The starting design was a 71-residue minibinder of four helices, set against a DUF5655 domain-containing protein from Dyadobacter. All structures and changes in binding described here came from computation, and none was measured in an experiment.

Target sequence: MKKSKSAPSIKPMQKGYDSQISKLAKEIKVYAEEDHLKGKSDEVTELYESFRNAIQNLDPDIEIKPQKMVIGFTHRGKIFADVLVLKSELKCWINLKWGVLDDPKHISRDVSNVGTWGNGDYEIRVSDTKNLEYTMSLVKQALTN

Starting design: MLTDQQAEDKVVALLRKLFDEGDEDAINGLGELMMEIGEEKLRELVENMLSEEDTELVMKAAKEYVKRAQQ

Modelled complex:
Amino acid sequence: MKKSKSAPSIKPMQKGYDSQISKLAKEIKVYAEEDHLKGKSDEVTELYESFRNAIQNLDPDIEIKPQKMVIGFTHRGKIFADVLVLKSELKCWINLKWGVLDDPKHISRDVSNVGTWGNGDYEIRVSDTKNLEYTMSLVKQALTN
Amino acid sequence: MLTDQQAEDKVVALLRKLFDEGDEDAINGLGELMMEIGEEKLRELVENMLSEEDTELVMKAAKEYVKRAQQ
């Protein structure tokens, strides 16, 4: 009586990522800020626009580089900050190595060990514009480093 | 026993791998996370970051991974 069912096995994940998710992950297209704001509330859209305008005011050579997941901000071809637009707030990564940022109000978080690649060791959660000038003082440090 | 912050950090990292790096294997990580924190919590995190359409595609793929892992 060898009637016990064999244990299920994990099947290969070929096409098992669903061909739609594979296509989405490999898609090449020109991204725009609008792609990140589509479907978002007016409140977070206005918050993003205020944040973006404040960043652009730091230096006339700053350019916006929307990517698939985040919106990058570049100066002379180098990304110094990334922004992720969430439903009701923003996350911003400041492209500095841990230890470099002067943040006396302690609004940034150490993300050097979190597994995000390439774009800096400091994270700021931005839910309103009450501290915008101070926040820009932090972003500006990555611009000049 | 992930904290909410730890779960959010994992979702951000996995979605950036999936979309910015084109690393399809990130779906396996999302499936593993679904088994750890539950489908409802994972959906909440993913929908906070992605469009409704992309959320459904990602959740479907992660759920398919979980079904296979539990068979």
């Amino acid at each position: 009586m060898k009637k016990s069912k064999s244990a299920p096995s994990i099947k290969p994940m070929q096409k098992g990522y669903d061909s739609q998710i594979s296509k989405l992950a490999k898609e090449i297209k020109v991204y725009a800020e609008e792609d990140h704001l589509k479907g978002k509330s007016d409140e977070v859209t206005e918050l993003y626009e205020s944040f973006r305008n404040a960043i652009q005011n730091l230096d006339p050579d700053i350019e916006i580089k929307p990517q698939k997941m985040v919106i990058g901000f570049t100066h002379r071809g180098k990304i110094f900050a990334d922004v992720l637009v969430l439903k009701s707030e923003l996350k911003c990564w400041i492209n500095l190595k841990w230890g470099v940022l002067d943040d006396p109000k302690h609004i940034s978080r150490d993300v050097s060990n979190v597994g995000t690649w390439g774009n800096g060791d400091y994270e700021i959660r931005v839910s309103d514009t009450k501290n915008l000038e101070y926040t820009m003082s932090l972003v500006k440090q990555a611009l000049t480093n | 026993m992930l904290t909410d912050q730890q779960a959010e950090d994992k979702v951000v990292a996995l979605l950036r791998k999936l979309f910015d790096e084109g690393d399809e294997d990130a779906i396996n990580g999302l499936g593993e996370l679904m088994m750890e924190i539950g489908e409802e919590k994972l959906r909440e995190l993913v929908e906070n970051m992605l469009s409704e359409e992309d959320t459904e595609l990602v959740m479907k793929a992660a759920k398919e991974y979980v079904k296979r892992a539990q068979q």

The binder's first helix made much of the contact. Near its beginning, Glu8 formed salt bridges with the target's Lys91 and Arg125, and Asp9 formed one with the target's Arg109. Further along, the binder's Val12, Leu15 and Arg16 rested on the target's Trp93, Met69 and Val70, respectively. The third helix met the target loop bearing Leu86 and Lys87, while the second and fourth helices lay against the target helix running from Gln20 to Lys26.

## Variant 1: position 8

Changing the binder's glutamate 8 to glutamine gave a predicted loss in binding. Glutamine has nearly the same shape as glutamate but no charge, and the salt bridges to the target's Lys91 and Arg125 gave way to a hydrogen bond with Lys91. This suggested that the negative charge itself mattered beside these basic residues. The starting sequence remained the working design.

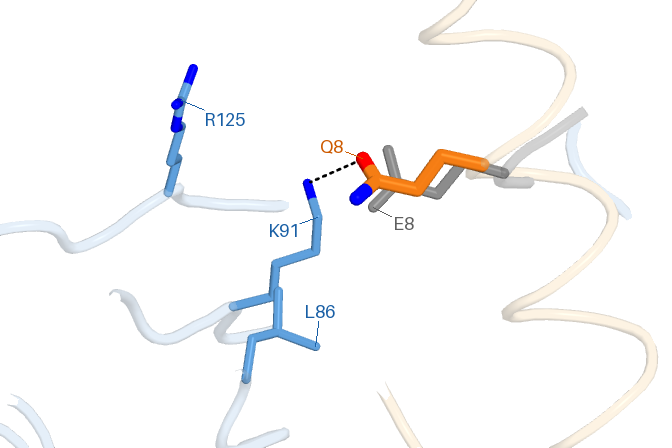
Glutamate 8 to glutamine beside the target's Leu86, Lys91 and Arg125, with the old side chain in gray, the new one in orange and target residues in blue. Only one of the repeated predictions is pictured each time, with dashes for its possible hydrogen bonds; the discussion ignores those that don't recur across predictions.

## Variant 2: positions 9 and 68

Aspartate 9 to threonine, together with arginine 68 to asparagine, produced a large predicted loss. Thr9 packed against the target's Val111 and Val114 and hydrogen-bonded to its Glu123, but could not replace the salt bridge to Arg109. The binder's Glu8 and Glu47 also lost their pairings with the target's Arg125 and Lys87. Since binder position 68 had little contact before or after, position 9 was the likelier cause, although it was not tested alone.

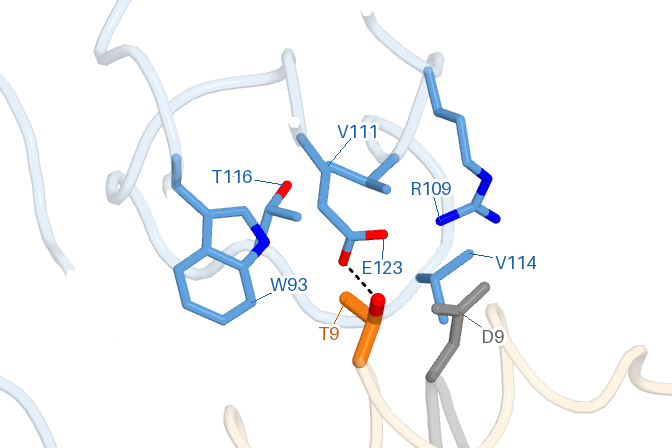
Aspartate 9 to threonine, with the target's Arg109, Val111, Val114 and Glu123.

## Variant 3: positions 25 and 49

With aspartate 25 changed to arginine and methionine 49 to isoleucine, predicted binding stayed about level. In the binder's third helix, Met49 had packed against the target's Met69 and Leu86, whereas the branched isoleucine only brushed that region. Arg25, in the second helix, scarcely reached the target's Tyr17. The pair was not kept.

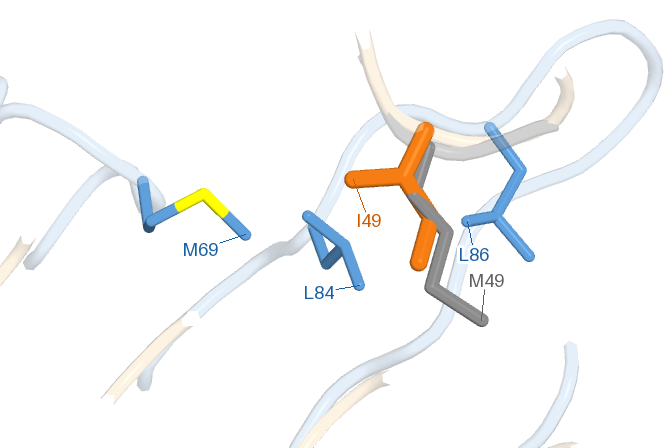
Methionine 49 to isoleucine near the target's Met69, Leu84 and Leu86.

## Variant 4: positions 8 and 20

A large predicted loss followed the substitution of glutamate 8 to tyrosine and aspartate 20 to leucine. The complex could not be modelled with confidence, so no new contacts could be read. Tyrosine removed the charge facing the target's Lys91 and Arg125, and leucine's side chain could not make Asp20's hydrogen bond to the backbone of the target's Met69. Either change might have contributed.

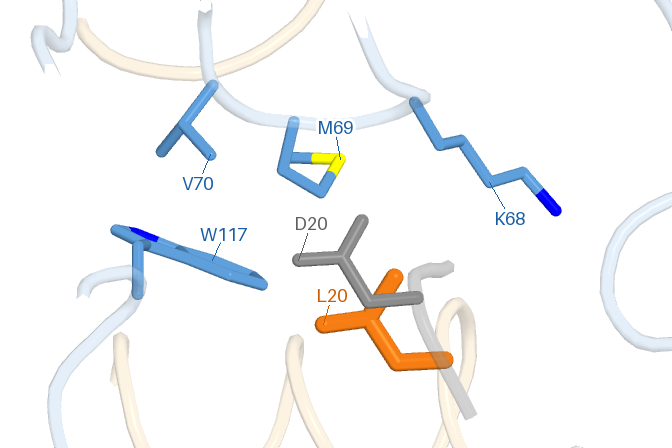
Aspartate 20 to leucine, with the target's Lys68, Met69, Val70 and Trp117.

## Variant 5: positions 8 and 69

Combining glutamate 8 to threonine with alanine 69 to aspartate led to a predicted loss. The short, neutral threonine only grazed the target's Lys91, and the binder's Glu47 lost its salt bridge to the target's Lys87. Binder position 69 made no lasting contact in either form, which pointed to the missing glutamate as the probable cause.

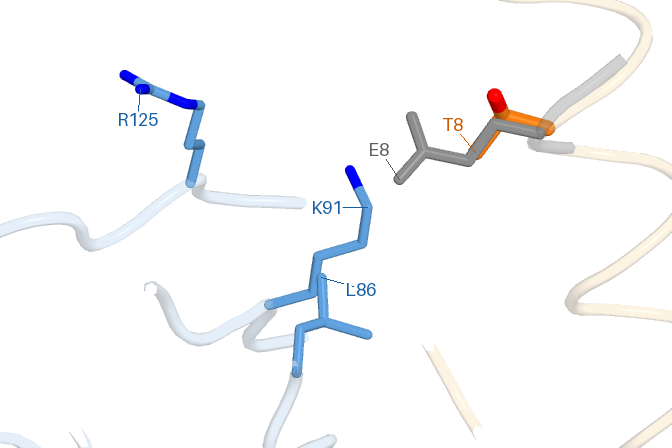
Glutamate 8 to threonine beside the target's Leu86, Lys91 and Arg125.

## Variant 6: positions 48 and 57

Asparagine 48 to leucine and leucine 57 to histidine together brought a large predicted loss. The binder's Asn48 had rested on the target's Leu86 and hydrogen-bonded to the backbone of Lys87, while its Leu57 had packed against the target's Gln20. One substitution removed a polar group and the other introduced one at a packing site. With no reliable placement of the binder, their effects could not be separated.

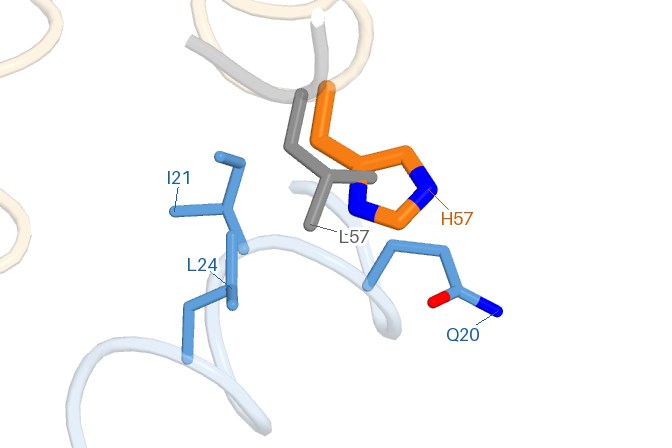
Leucine 57 to histidine near the target's Gln20, Ile21 and Leu24.

## Variant 7: position 8

On its own, glutamate 8 to asparagine caused a large predicted loss. Like glutamine, asparagine hydrogen-bonded to the target's Lys91 but could form no salt bridge, and new packing between the binder's Val12 and the target's Trp117 did not compensate. The missing charge again seemed responsible, though the contacts did not explain why asparagine fared worse than glutamine.

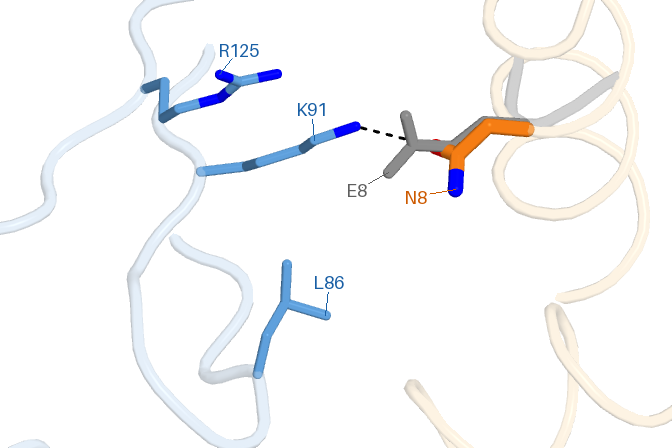
Glutamate 8 to asparagine, with the target's Leu86, Lys91 and Arg125.

## Variant 8: positions 16 and 24

Arginine 16 to phenylalanine, paired with glutamate 24 to proline, yielded a predicted gain. The binder's Arg16 had touched the target's Val70 and formed a salt bridge with Asp82. Phenylalanine gave up that bridge but packed against Met69, Val70 and Trp117, a nonpolar patch well suited to an aromatic ring. The binder's Val12 also reached Trp117.

Near the start of the second helix, where proline is often tolerated, Pro24 lost glutamate's hydrogen bond to the target's Ser22 but packed against Ser22 and Met13. The credit could not be divided between the substitutions, and both entered the working design.

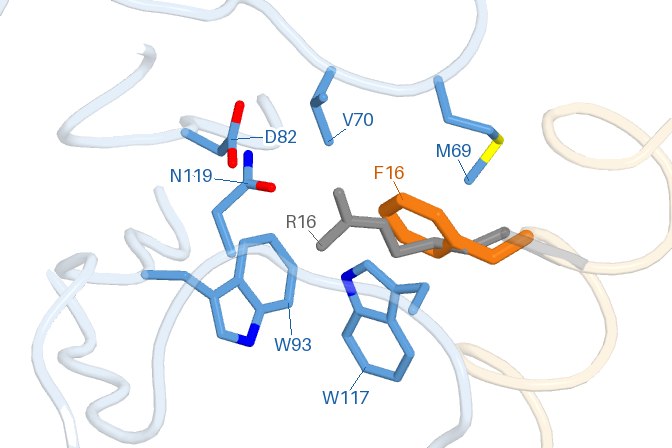
Arginine 16 to phenylalanine among the target's Met69, Val70, Asp82 and Trp117.

## Variant 9: positions 8 and 58

The variant carrying glutamate 8 to tryptophan and valine 58 to glutamate showed a large predicted loss. Trp8 packed against the target's Leu84, Leu86 and Lys91, but the salt bridges at this position disappeared, and Glu58 lost valine's light touch on the target's Ile21. The binder shifted, giving up packing on the target's Trp117, Ala25 and Leu24. Added nonpolar surface was apparently a poor exchange for the charge at position 8, though Glu58 may have shared the blame.

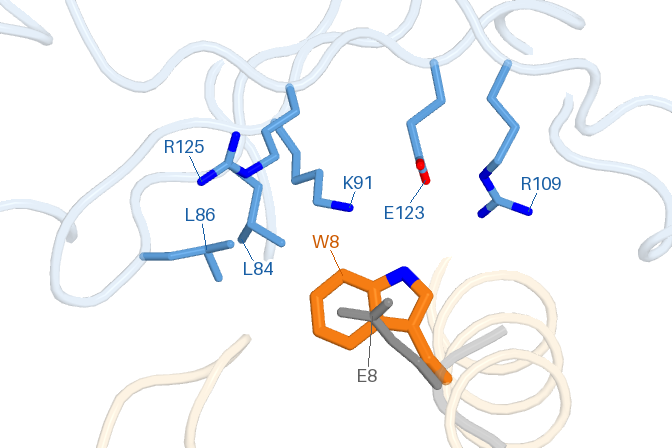
Glutamate 8 to tryptophan, with the target's Leu84, Leu86, Lys91 and Arg125.

## Variant 10: position 19

The single substitution of phenylalanine 19 to leucine gave a predicted gain. Leucine kept the packing against the target's Leu24, Lys68 and Met69, and its backbone now hydrogen-bonded to Lys68. Next door, the binder's Asp20 gained hydrogen bonds to the backbone of that same loop, while its Leu18 reached the target's Ile21. The smaller side chain may have let the end of the first helix settle more snugly. Leu19 joined the working design.

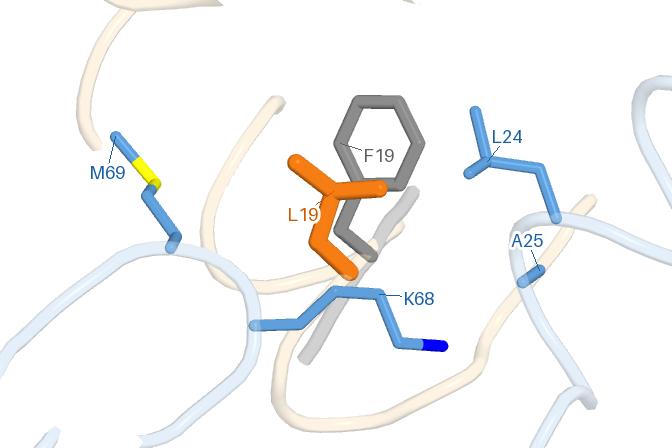
Phenylalanine 19 to leucine beside the target's Leu24, Ala25, Lys68 and Met69.

## Variant 11: positions 9 and 27

Changing aspartate 9 to serine and isoleucine 27 to valine resulted in a large predicted loss. Ser9 hydrogen-bonded to the target's Arg109 and Glu123, but its own salt bridge was gone, as was that between the binder's Glu8 and the target's Arg125. In the second helix, Val27 kept contact with the target's Ile21 but lost Tyr17. The echo of variant 2 suggested that aspartate was worth keeping despite the like charge of nearby Glu123, although neither variant isolated it.

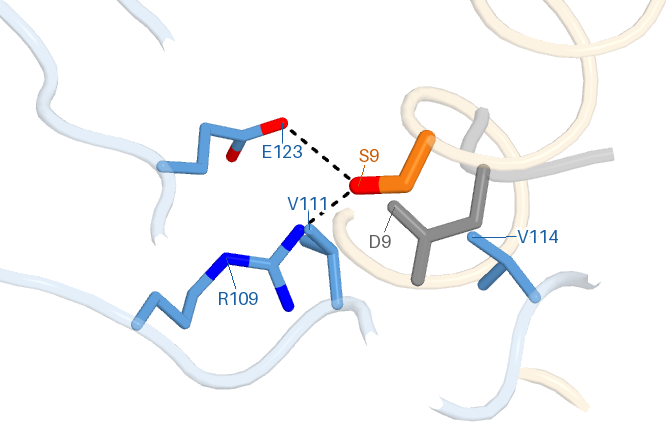
Aspartate 9 to serine near the target's Arg109, Val114 and Glu123.

## Variant 12: positions 8 and 69

Glutamate 8 to asparagine, this time with alanine 69 to leucine, again produced a large predicted loss. Asn8 offered only a hydrogen bond to the target's Lys91, and the binder moved, losing contacts with the target's Ile21, Lys26 and Val70. The binder's Leu69 found no steady partner. Given variant 7, the asparagine was probably enough to account for the result.

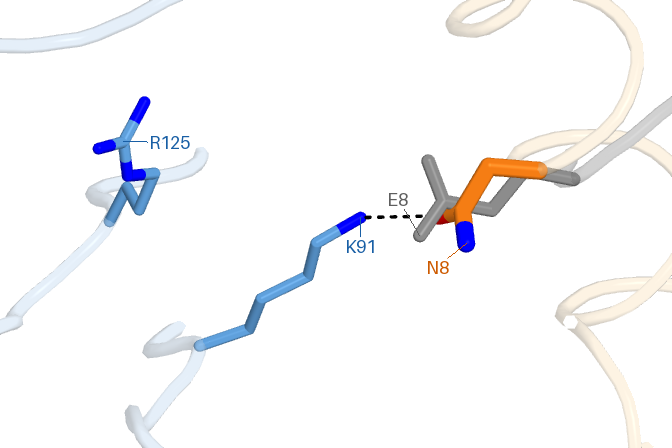
Glutamate 8 to asparagine facing the target's Lys91 and Arg125.

## Variant 13: positions 16 and 20

A predicted gain came with phenylalanine 16 to tryptophan and aspartate 20 to methionine. In the working design, Phe16 had rested on the target's Val70 and Trp117, and the larger ring also reached Met69 and Gly118. Met20 exchanged aspartate's hydrogen bonds to the target backbone for packing along Gln67, Met69 and Val70. Broader nonpolar coverage of these loops seemed to outweigh the lost polar contacts, though neither substitution could be credited alone. Both were carried into the working design.

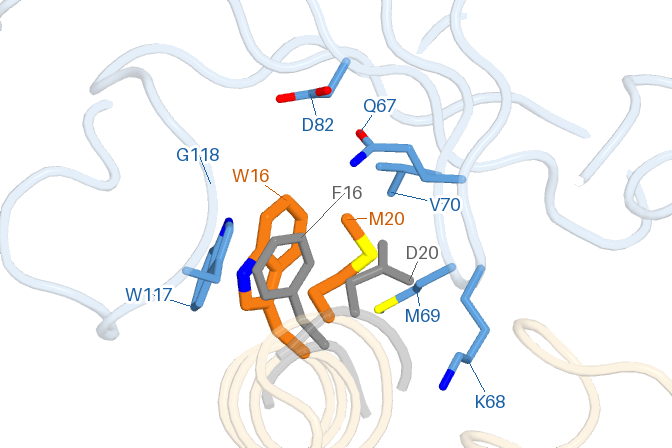
Phenylalanine 16 to tryptophan and aspartate 20 to methionine, with the target's Gln67, Met69, Val70, Trp117 and Gly118.

## Variant 14: positions 28 and 68

Asparagine 28 to glutamate and arginine 68 to lysine left predicted binding essentially unchanged. Binder position 28 had no persistent contact in either form, and lysine merely gave up arginine's faint touch on the target's Tyr17. Both positions seemed peripheral, and neither substitution was retained.

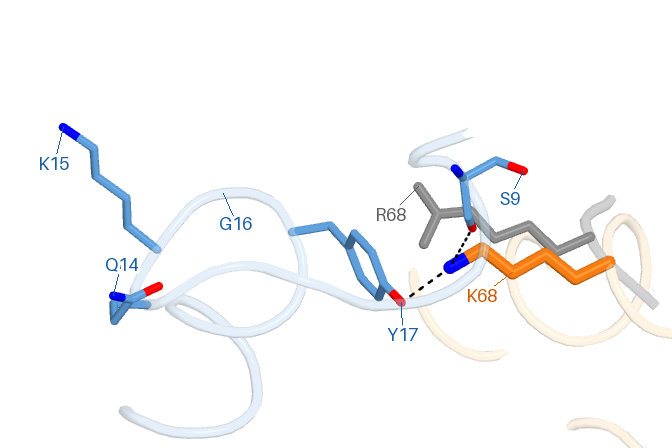
Arginine 68 to lysine near the target's Gln14, Gly16 and Tyr17.

## Variant 15: position 68

Arginine 68 to glutamate made no appreciable difference to predicted binding. The binder's side chain went from skimming the target's Tyr17 to skimming Gly16. Tolerance of a full charge reversal implied that this end of the fourth helix contributed little, and the working design kept its arginine.

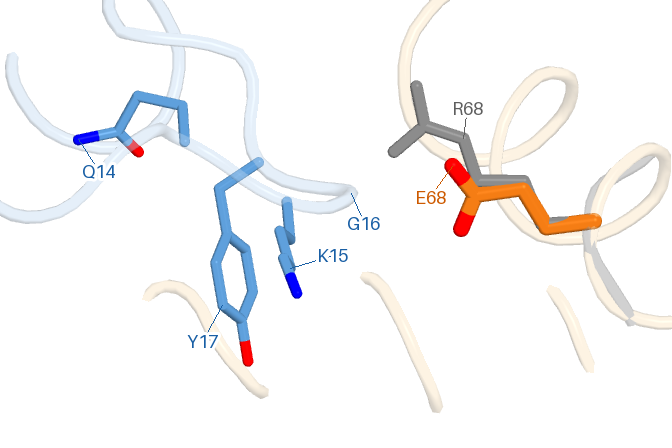
Arginine 68 to glutamate beside the target's Gln14, Lys15, Gly16 and Tyr17.

## Variant 16: positions 16 and 68

Tryptophan 16 to arginine, combined with arginine 68 to glutamate, gave a predicted loss. Arg16 hydrogen-bonded to the backbone of the target's Thr116 but lacked tryptophan's packing and did not recover the original salt bridge to Asp82. The binder's Asp9 and Ala13 also lost contact with the target's Trp117. Because Glu68 alone had made little difference, the loss most likely came from removing the aromatic ring.

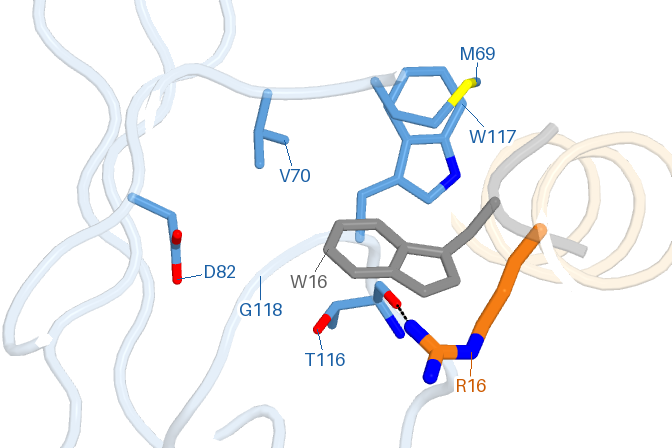
Tryptophan 16 to arginine among the target's Met69, Val70, Thr116 and Trp117.

## The final design and the target's preferences

Variant 13 was the best design overall, with a confidently modelled interface and a large predicted gain over the start. It differed from the starting design at Trp16, Leu19, Met20 and Pro24.

Final design: MLTDQQAEDKVVALLWKLLMEGDPDAINGLGELMMEIGEEKLRELVENMLSEEDTELVMKAAKEYVKRAQQ

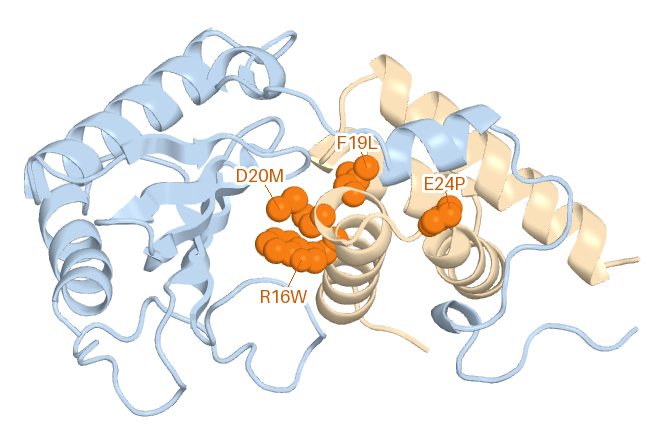
The final complex, with the target in pale blue, the binder in pale orange and the side chains that differ from the start as orange spheres.

The predictions favored a first helix that was acidic near its beginning and nonpolar toward its end. The binder's Glu8, paired with the target's Lys91 and Arg125, had the firmest support, since every variant replacing it showed a predicted loss. Asp9, facing the target's Arg109, also appeared worth preserving. Further along, the preferred binder residues were a large aromatic at position 16, against the target's Met69, Val70 and Trp117, and leucine over phenylalanine at position 19. Met20 and Pro24 belonged to favored combinations but were never tested alone.

Elsewhere, the predictions supported keeping the binder's Ile27, Asn48 and Leu57, on the weaker evidence of paired substitutions, while positions 25, 28, 49 and 68 tolerated some change. They chiefly argued against trading the acidic side chains at positions 8 and 9 for neutral ones, and against returning arginine to position 16 in place of a ring that covered the target's nonpolar patch.